Scientist: The target is a minor capsid protein from Bacillaceae: MIRSIPLSLLVHEVTYEEYLENERYGETYAQPVTIKKVRMEPVLSQQQRTSATVREQSMDRYILFFDMTHSEPKVQFKEKSKVTFNGQTYTVSKVSEVYAFSTIPHHIEVMLA
The starting design is a nanobody: EVQLVESGGGLVQPGGSLRLSCAASGFYIGLNTAIGWVRRAPGKGEELVARLSLIYEDTSYADSVKGRFTISADISKNTAYLQMNSLRVEDTAVYYCAKGESRYGSPDDDFEYWGQGTLVTVSS

Here is the predicted structure of the unmutated complex.
């Protein structure tokens, strides 16, 4: 049996602003939504490889974990959207839905740049 | 660089207990981390003793240690543990901590990084 992400690890809140593509007004964003019971994890070890070509992207990224059981409200994450955490604003670069044995995702991993 | 450093091994009498620690550096133990304890005894191959996936709260144990050993992790200390109780002479081995990734709800037994090992000797 695959369990949801433990609630004790889902201790963060973020503000999410969905990216809206609009030729008339340019880049715009929806009204902020506070998302509760998520997990923000920094990405450190992949950024210290010896390759110089990955140096700029490696130092400040996060993964946002959104658990389909515990995290609220339910949000459909979209690339180019903004996520604000502890006063810092990040851009959604990749959204990965992770499935176990259901047609509904177990959780969502959001890469933030 | 990713490093795993085991400690807490030593000499213990049968029926005794030890807690092994695995201090991680160069990465954070997090939801996508899989941690394993693998042991190697003289004249025997490698045995996966315990495996932990935090995101799924999934643990598994070799039949030889079920009920006696417990794997855990403390994210705040970036450290994994193996609590070994009711030790037997046949538990004598070098114990290795290993790290891999959890994916798609199924544990992957491809561990990418390994510690140097800590010796546990169970003897009267």
How does it sit?

Colleague: All structures and binding outcomes here are computed predictions, not measurements. Numbering is sequential along each chain. In the binder's CDR1, Y28 rests on target P42 and L44, and L31 nestles among target I5, L9, R39 and F65. In CDR2, I55 shares that largely hydrophobic patch, while Y56 and E57 lie along the target's N-terminal loop.

Scientist: Binder E57 touches target P6 and makes a salt bridge and a backbone hydrogen bond with target R3. What does E57D do?

Colleague: It scores above the start and becomes the template, the design that further mutations build on. Aspartate keeps those contacts and also packs against R3. The shorter side chain may hold the same charge more snugly against the loop.

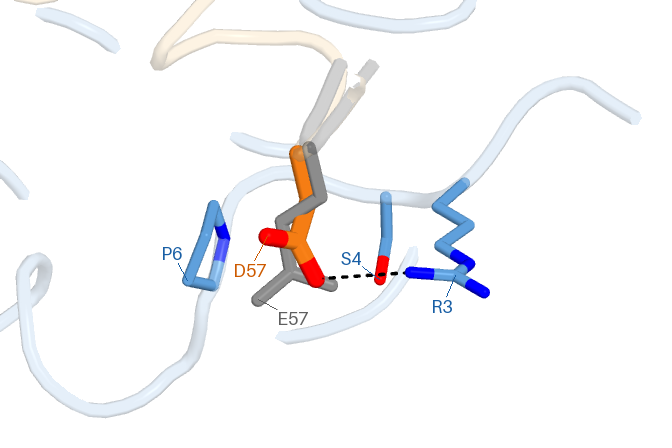
E57D beside target R3, S4 and P6, with the old side chain gray, the new one orange and target residues blue. Each close-up shows one of several predicted models, with close polar atoms joined by dashes; only those that persist from model to model count as bonds in the text.

Scientist: And G30A/N32R/L54I? Binder G30 grazes target E41, L54 grazes target P6, and N32 touches target F65 and hydrogen-bonds to target E109.

Colleague: This mutant is predicted to boost binding, and all three mutations are kept. R32 stays against F65 and forms a salt bridge with E109, while A30 and I54 remain peripheral. Binder Y56 and D58 gain hydrogen bonds to the backbone of target R3 and M1, respectively, though binder Y28 and Y104 lose contacts. Charge pairing plausibly helps, but no mutation can be credited alone.

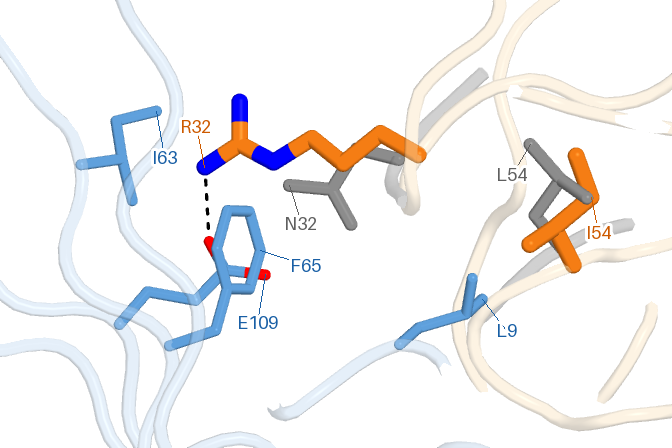
N32R and L54I with target L9, I63, F65 and E109.

Scientist: In CDR3, G105 brushes target I2 and F101, and S106 has no lasting contact. What about G105P/S106D?

Colleague: By the model it is more likely to bind, so it becomes the template. P105 packs against target I2, A100 and F101, while D106 finds no partner. Proline may add nonpolar surface and stiffen the loop, although its effect isn't separated from the aspartate's.

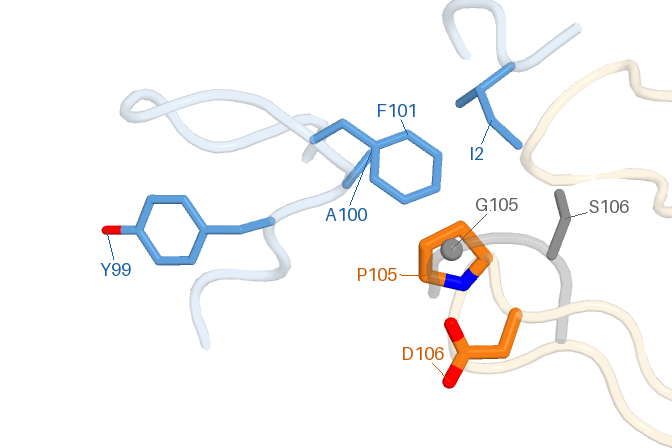
G105P/S106D with target I2, Y99, A100 and F101.

Scientist: Take A30G/R32N/D57R. A30 skims target E41, R32 engages target F65 and E109, and D57 lies against target R3 and P6.

Colleague: That scores below the template, which stays. N32 trades the salt bridge for a hydrogen bond. R57 hydrogen-bonds to target S4 but puts a positive charge beside target R3, and binder Y56 and D58 lose their bonds to the target backbone. Repulsion is a reasonable suspect, though the two reversions may contribute.

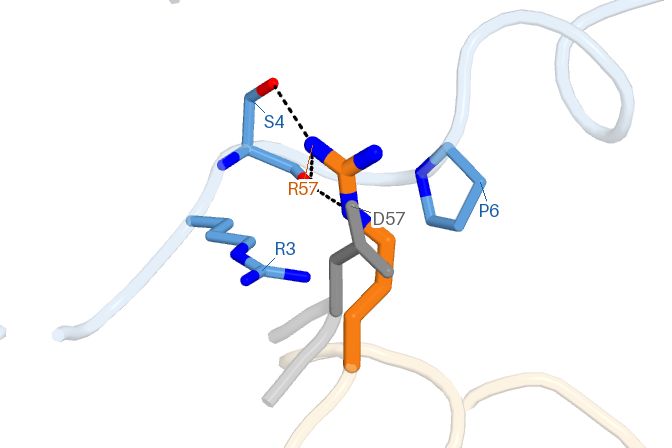
D57R with target R3, S4 and P6.

Scientist: Binder R103 forms a salt bridge with target E109. How does R103S fare?

Colleague: Predicted binding is essentially unchanged, and the template keeps its arginine. Serine makes no steady contact, so this bridge seems to add little, perhaps because pairing the charges barely repays stripping their water.

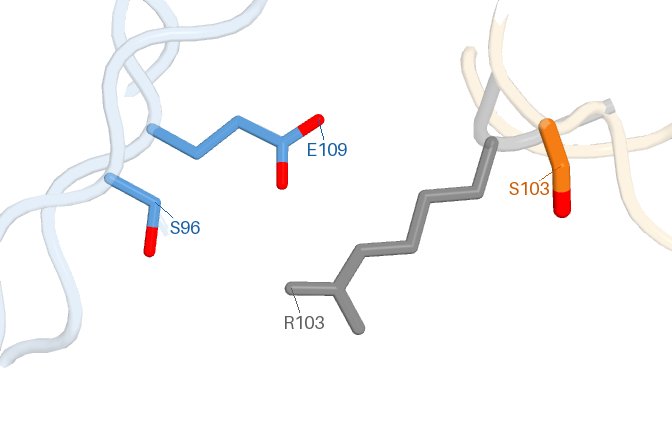
R103S with target S96 and E109.

Scientist: What about D57E, where the aspartate packs against target R3 and P6?

Colleague: It is predicted to impair binding severely. Glutamate touches only P6. Binder Y56, D58 and P105 lose packing on target H107, M1 and I2, respectively, while binder Y104 picks up target A100 and F101. With the charge unchanged, the extra methylene probably disturbs the fit of its neighbors.

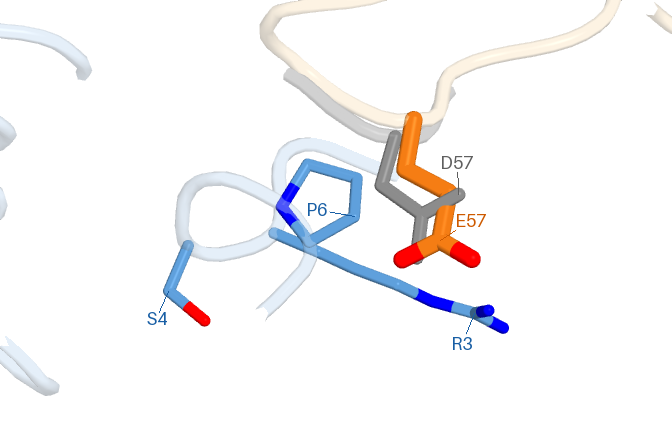
D57E with target R3, S4 and P6.

Scientist: Binder Y56 lies against target I2, H106 and H107, and its backbone bonds to that of target R3. What happens with Y56E?

Colleague: The mutant scores far below the template, and the model cannot place it reliably. There are no new contacts to read, but a flexible, charged side chain is presumably a poor substitute for a broad ring against isoleucine and histidines.

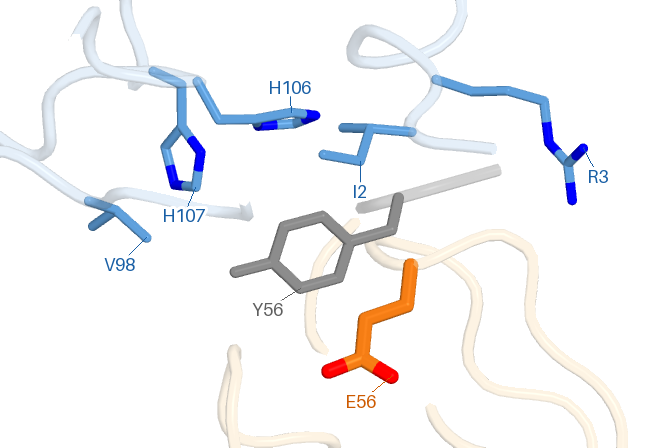
Y56E with target I2, R3, V98, H106 and H107.

Scientist: Consider L31I/I54V/Y104N. L31 sits among target I5, L9, R39, E41 and F65. I54 only grazes target P6 and L9, and Y104 target V98.

Colleague: The model rates it less likely to bind. I31 keeps the same partners and the backbone hydrogen bond to E41, V54 stays marginal, and N104 has no steady contact. Such small contact changes don't explain the drop or single out a mutation.

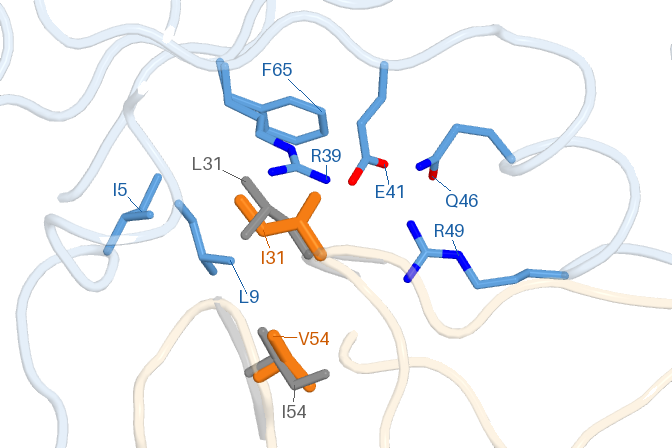
L31I and I54V with target residues including I5, L9, R39, E41 and F65.

Scientist: Binder I55 covers target I5, F65 and H107. And I55N?

Colleague: Predicted binding diminishes sharply. Asparagine retains only H107. Binder Y56 and P105 also lose some packing, despite a new bond from Y56 to the backbone of target Y99 and new contacts for binder Y104. A polar amide likely suits the greasy I5 and F65 surface poorly.

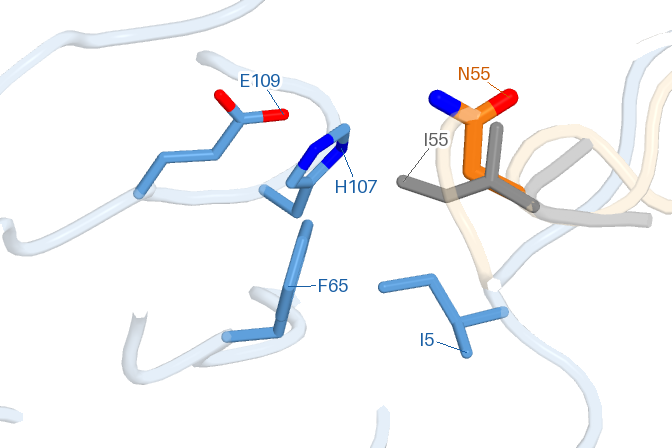
I55N with target I5, F65, H107 and E109.

Scientist: Binder E101 has no steady contact with the target. What does E101K do?

Colleague: It is predicted to improve binding and is carried forward. Lysine has no steady contact either. Binder Y104 gains target I2, which binder D58 and P105 release, and binder Y56 leaves target H107. These shifts don't explain the gain; longer-range electrostatics or CDR3 shape might.

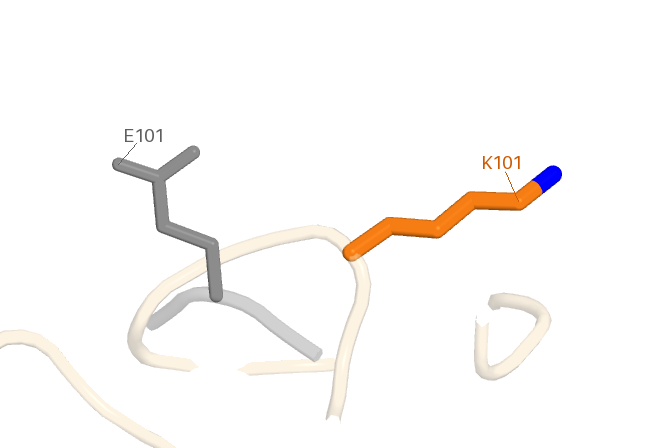
E101K, with the old binder laid onto the new pose and no target residue close enough to draw.

Scientist: In this template, binder R32 packs against target F65. How about R32H?

Colleague: It falls far below the template. Histidine loses F65 and merely brushes target E41. The short, rigid ring may be unable to lie along the phenylalanine as arginine's chain does.

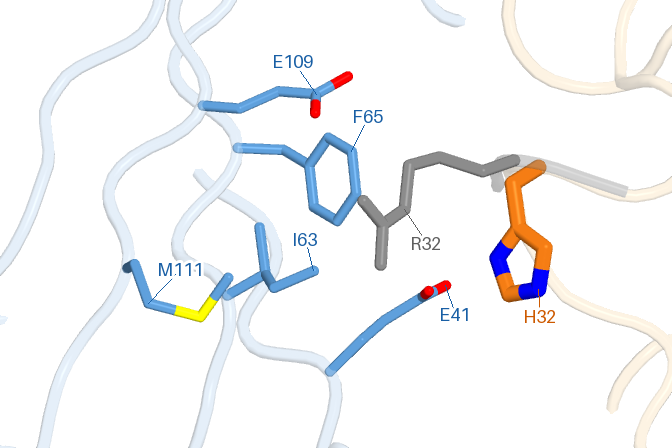
R32H with target E41, I63, F65, E109 and M111.

Scientist: And L31K, at the leucine surrounded by target I5, L9, R39, E41 and F65?

Colleague: The model makes it much less likely to bind and finds no dependable pose. Lysine would bring a charge into a largely nonpolar site near positive R39, a cost that E41 apparently cannot offset.

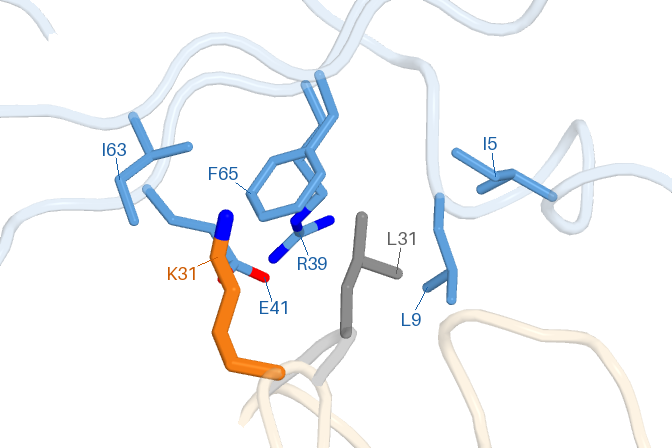
L31K laid onto the earlier design's pose, with target I5, L9, R39, E41, I63 and F65.

Scientist: What of Y28P/Y56N? Y28 touches target L44, and Y56 contacts target I2 and H106 and the backbone of target R3.

Colleague: The pair is predicted to impair binding greatly, and its placement is uncertain. Losing the ring at 56 would fit the Y56E result, but proline could also distort CDR1.

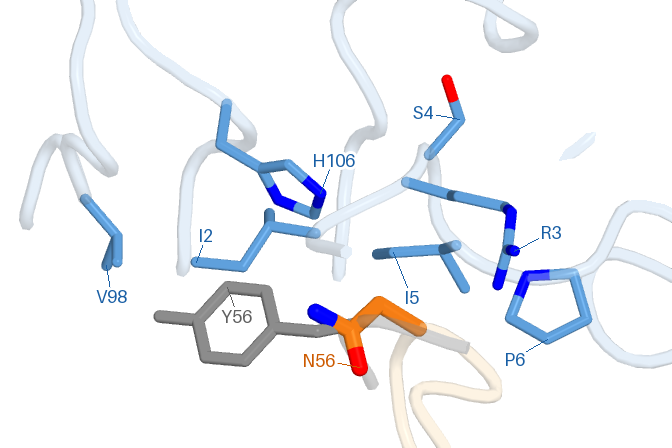
Y56N laid onto the earlier design's pose, with target residues including I2, R3 and H106.

Scientist: Binder Y104 rests on target I2. What does Y104H give?

Colleague: A mutant that scores below the template. Histidine has no lasting contact, and the bridge from binder R103 to target E109 disappears. Since R103S makes little difference in an earlier template, lost packing on I2 seems the likelier cause.

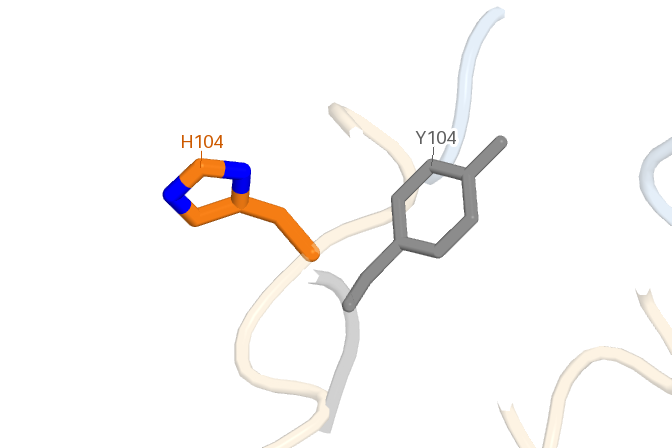
Y104H, with the old binder laid onto the new pose and no target residue near enough to draw.

Scientist: How about L31Y/D58L? L31 occupies the site around target I5, L9 and F65, while D58 touches target M1 and bonds to its backbone.

Colleague: Binding is predicted to diminish steeply, with no trustworthy pose. Tyrosine may be too bulky for that site, and a leucine side chain at 58 cannot hydrogen-bond. Either or both could be responsible.

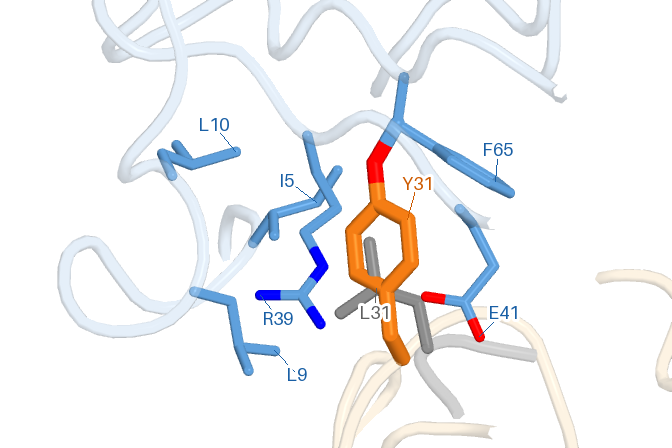
L31Y with target I5, L9, L10, R39, E41 and F65.

Scientist: And F27Y/I55L/Y56V? F27 has no steady contact, I55 meets target I5, F65 and H107, and Y56 meets target I2, R3 and H106.

Colleague: It scores far below the template, and no convincing complex emerges. Removing the ring at 56 is again a plausible cause, though leucine's different branching at 55 or the new hydroxyl at 27 could matter.

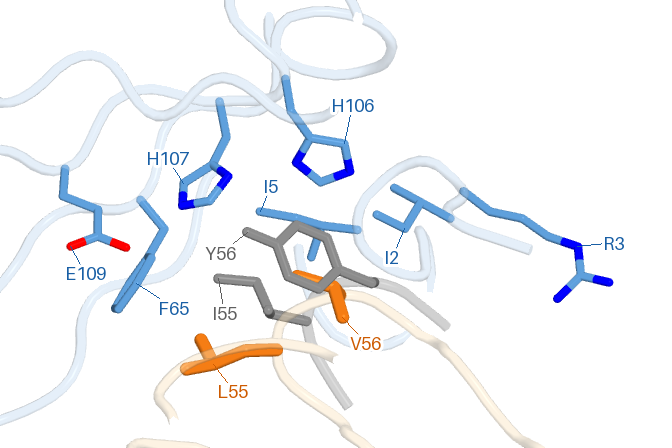
I55L and Y56V laid onto the earlier design's pose, with target residues including I2, I5, F65, H106 and H107.

Scientist: What about R32K/Y56W/R103L? R32 touches target F65, Y56 contacts target I2, R3 and H106, and R103 pairs with target E109.

Colleague: By the model it is less likely to bind, so the template stands. K32 keeps F65 and bridges to E109, and W56 keeps tyrosine's contacts and adds target H107. However, L103 has no partner, and binder Y104 leaves target I2. The milder decline than in other Y56 mutants suggests an aromatic ring is better tolerated, but its cause isn't isolated.

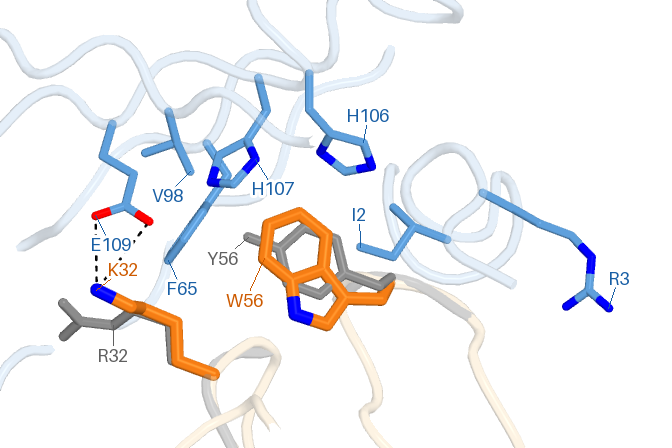
Y56W and R32K with target residues including I2, F65, H106, H107 and E109.

Scientist: Which design comes out best overall?

Colleague: The one carrying G30A/N32R/L54I/E57D/E101K/G105P/S106D. It scores far above the start, with a confidently predicted interface. Its sequence is: EVQLVESGGGLVQPGGSLRLSCAASGFYIALRTAIGWVRRAPGKGEELVARLSIIYDDTSYADSVKGRFTISADISKNTAYLQMNSLRVEDTAVYYCAKGKSRYPDPDDDFEYWGQGTLVTVSS

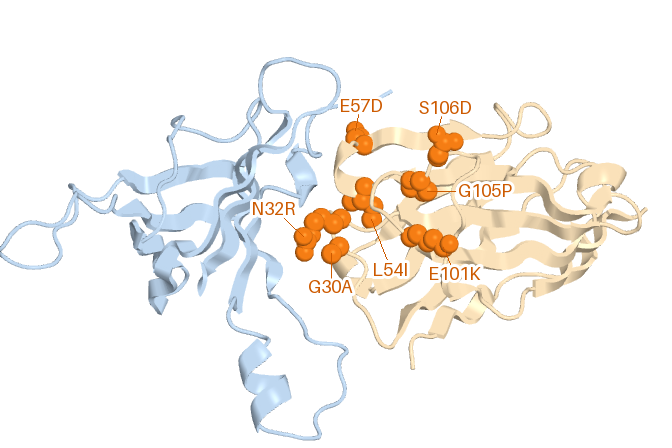
The whole final complex, with the target pale blue, the binder pale orange and side chains that differ from the start as orange spheres.

Scientist: So what does this target want from a binder?

Colleague: The predictions favor a hydrophobic center, with binder L31 and I55 on the patch around target I5 and F65, and the long side chain of binder R32 alongside. At the target's N-terminal loop, they favor binder Y56's ring against target I2 and H106, and the short, acidic binder D57 beside target R3 and P6. Binder D58 on target M1 and binder Y104 on target I2 complete that edge. In CDR3, they prefer lysine to glutamate at 101 and favor P105 with D106, while the R103 salt bridge appears dispensable.

They argue against lysine at binder position 31, asparagine at 55, histidine at 32 or 104, losing the ring at 56, and a longer or positive side chain at 57, where even glutamate is predicted to be costly.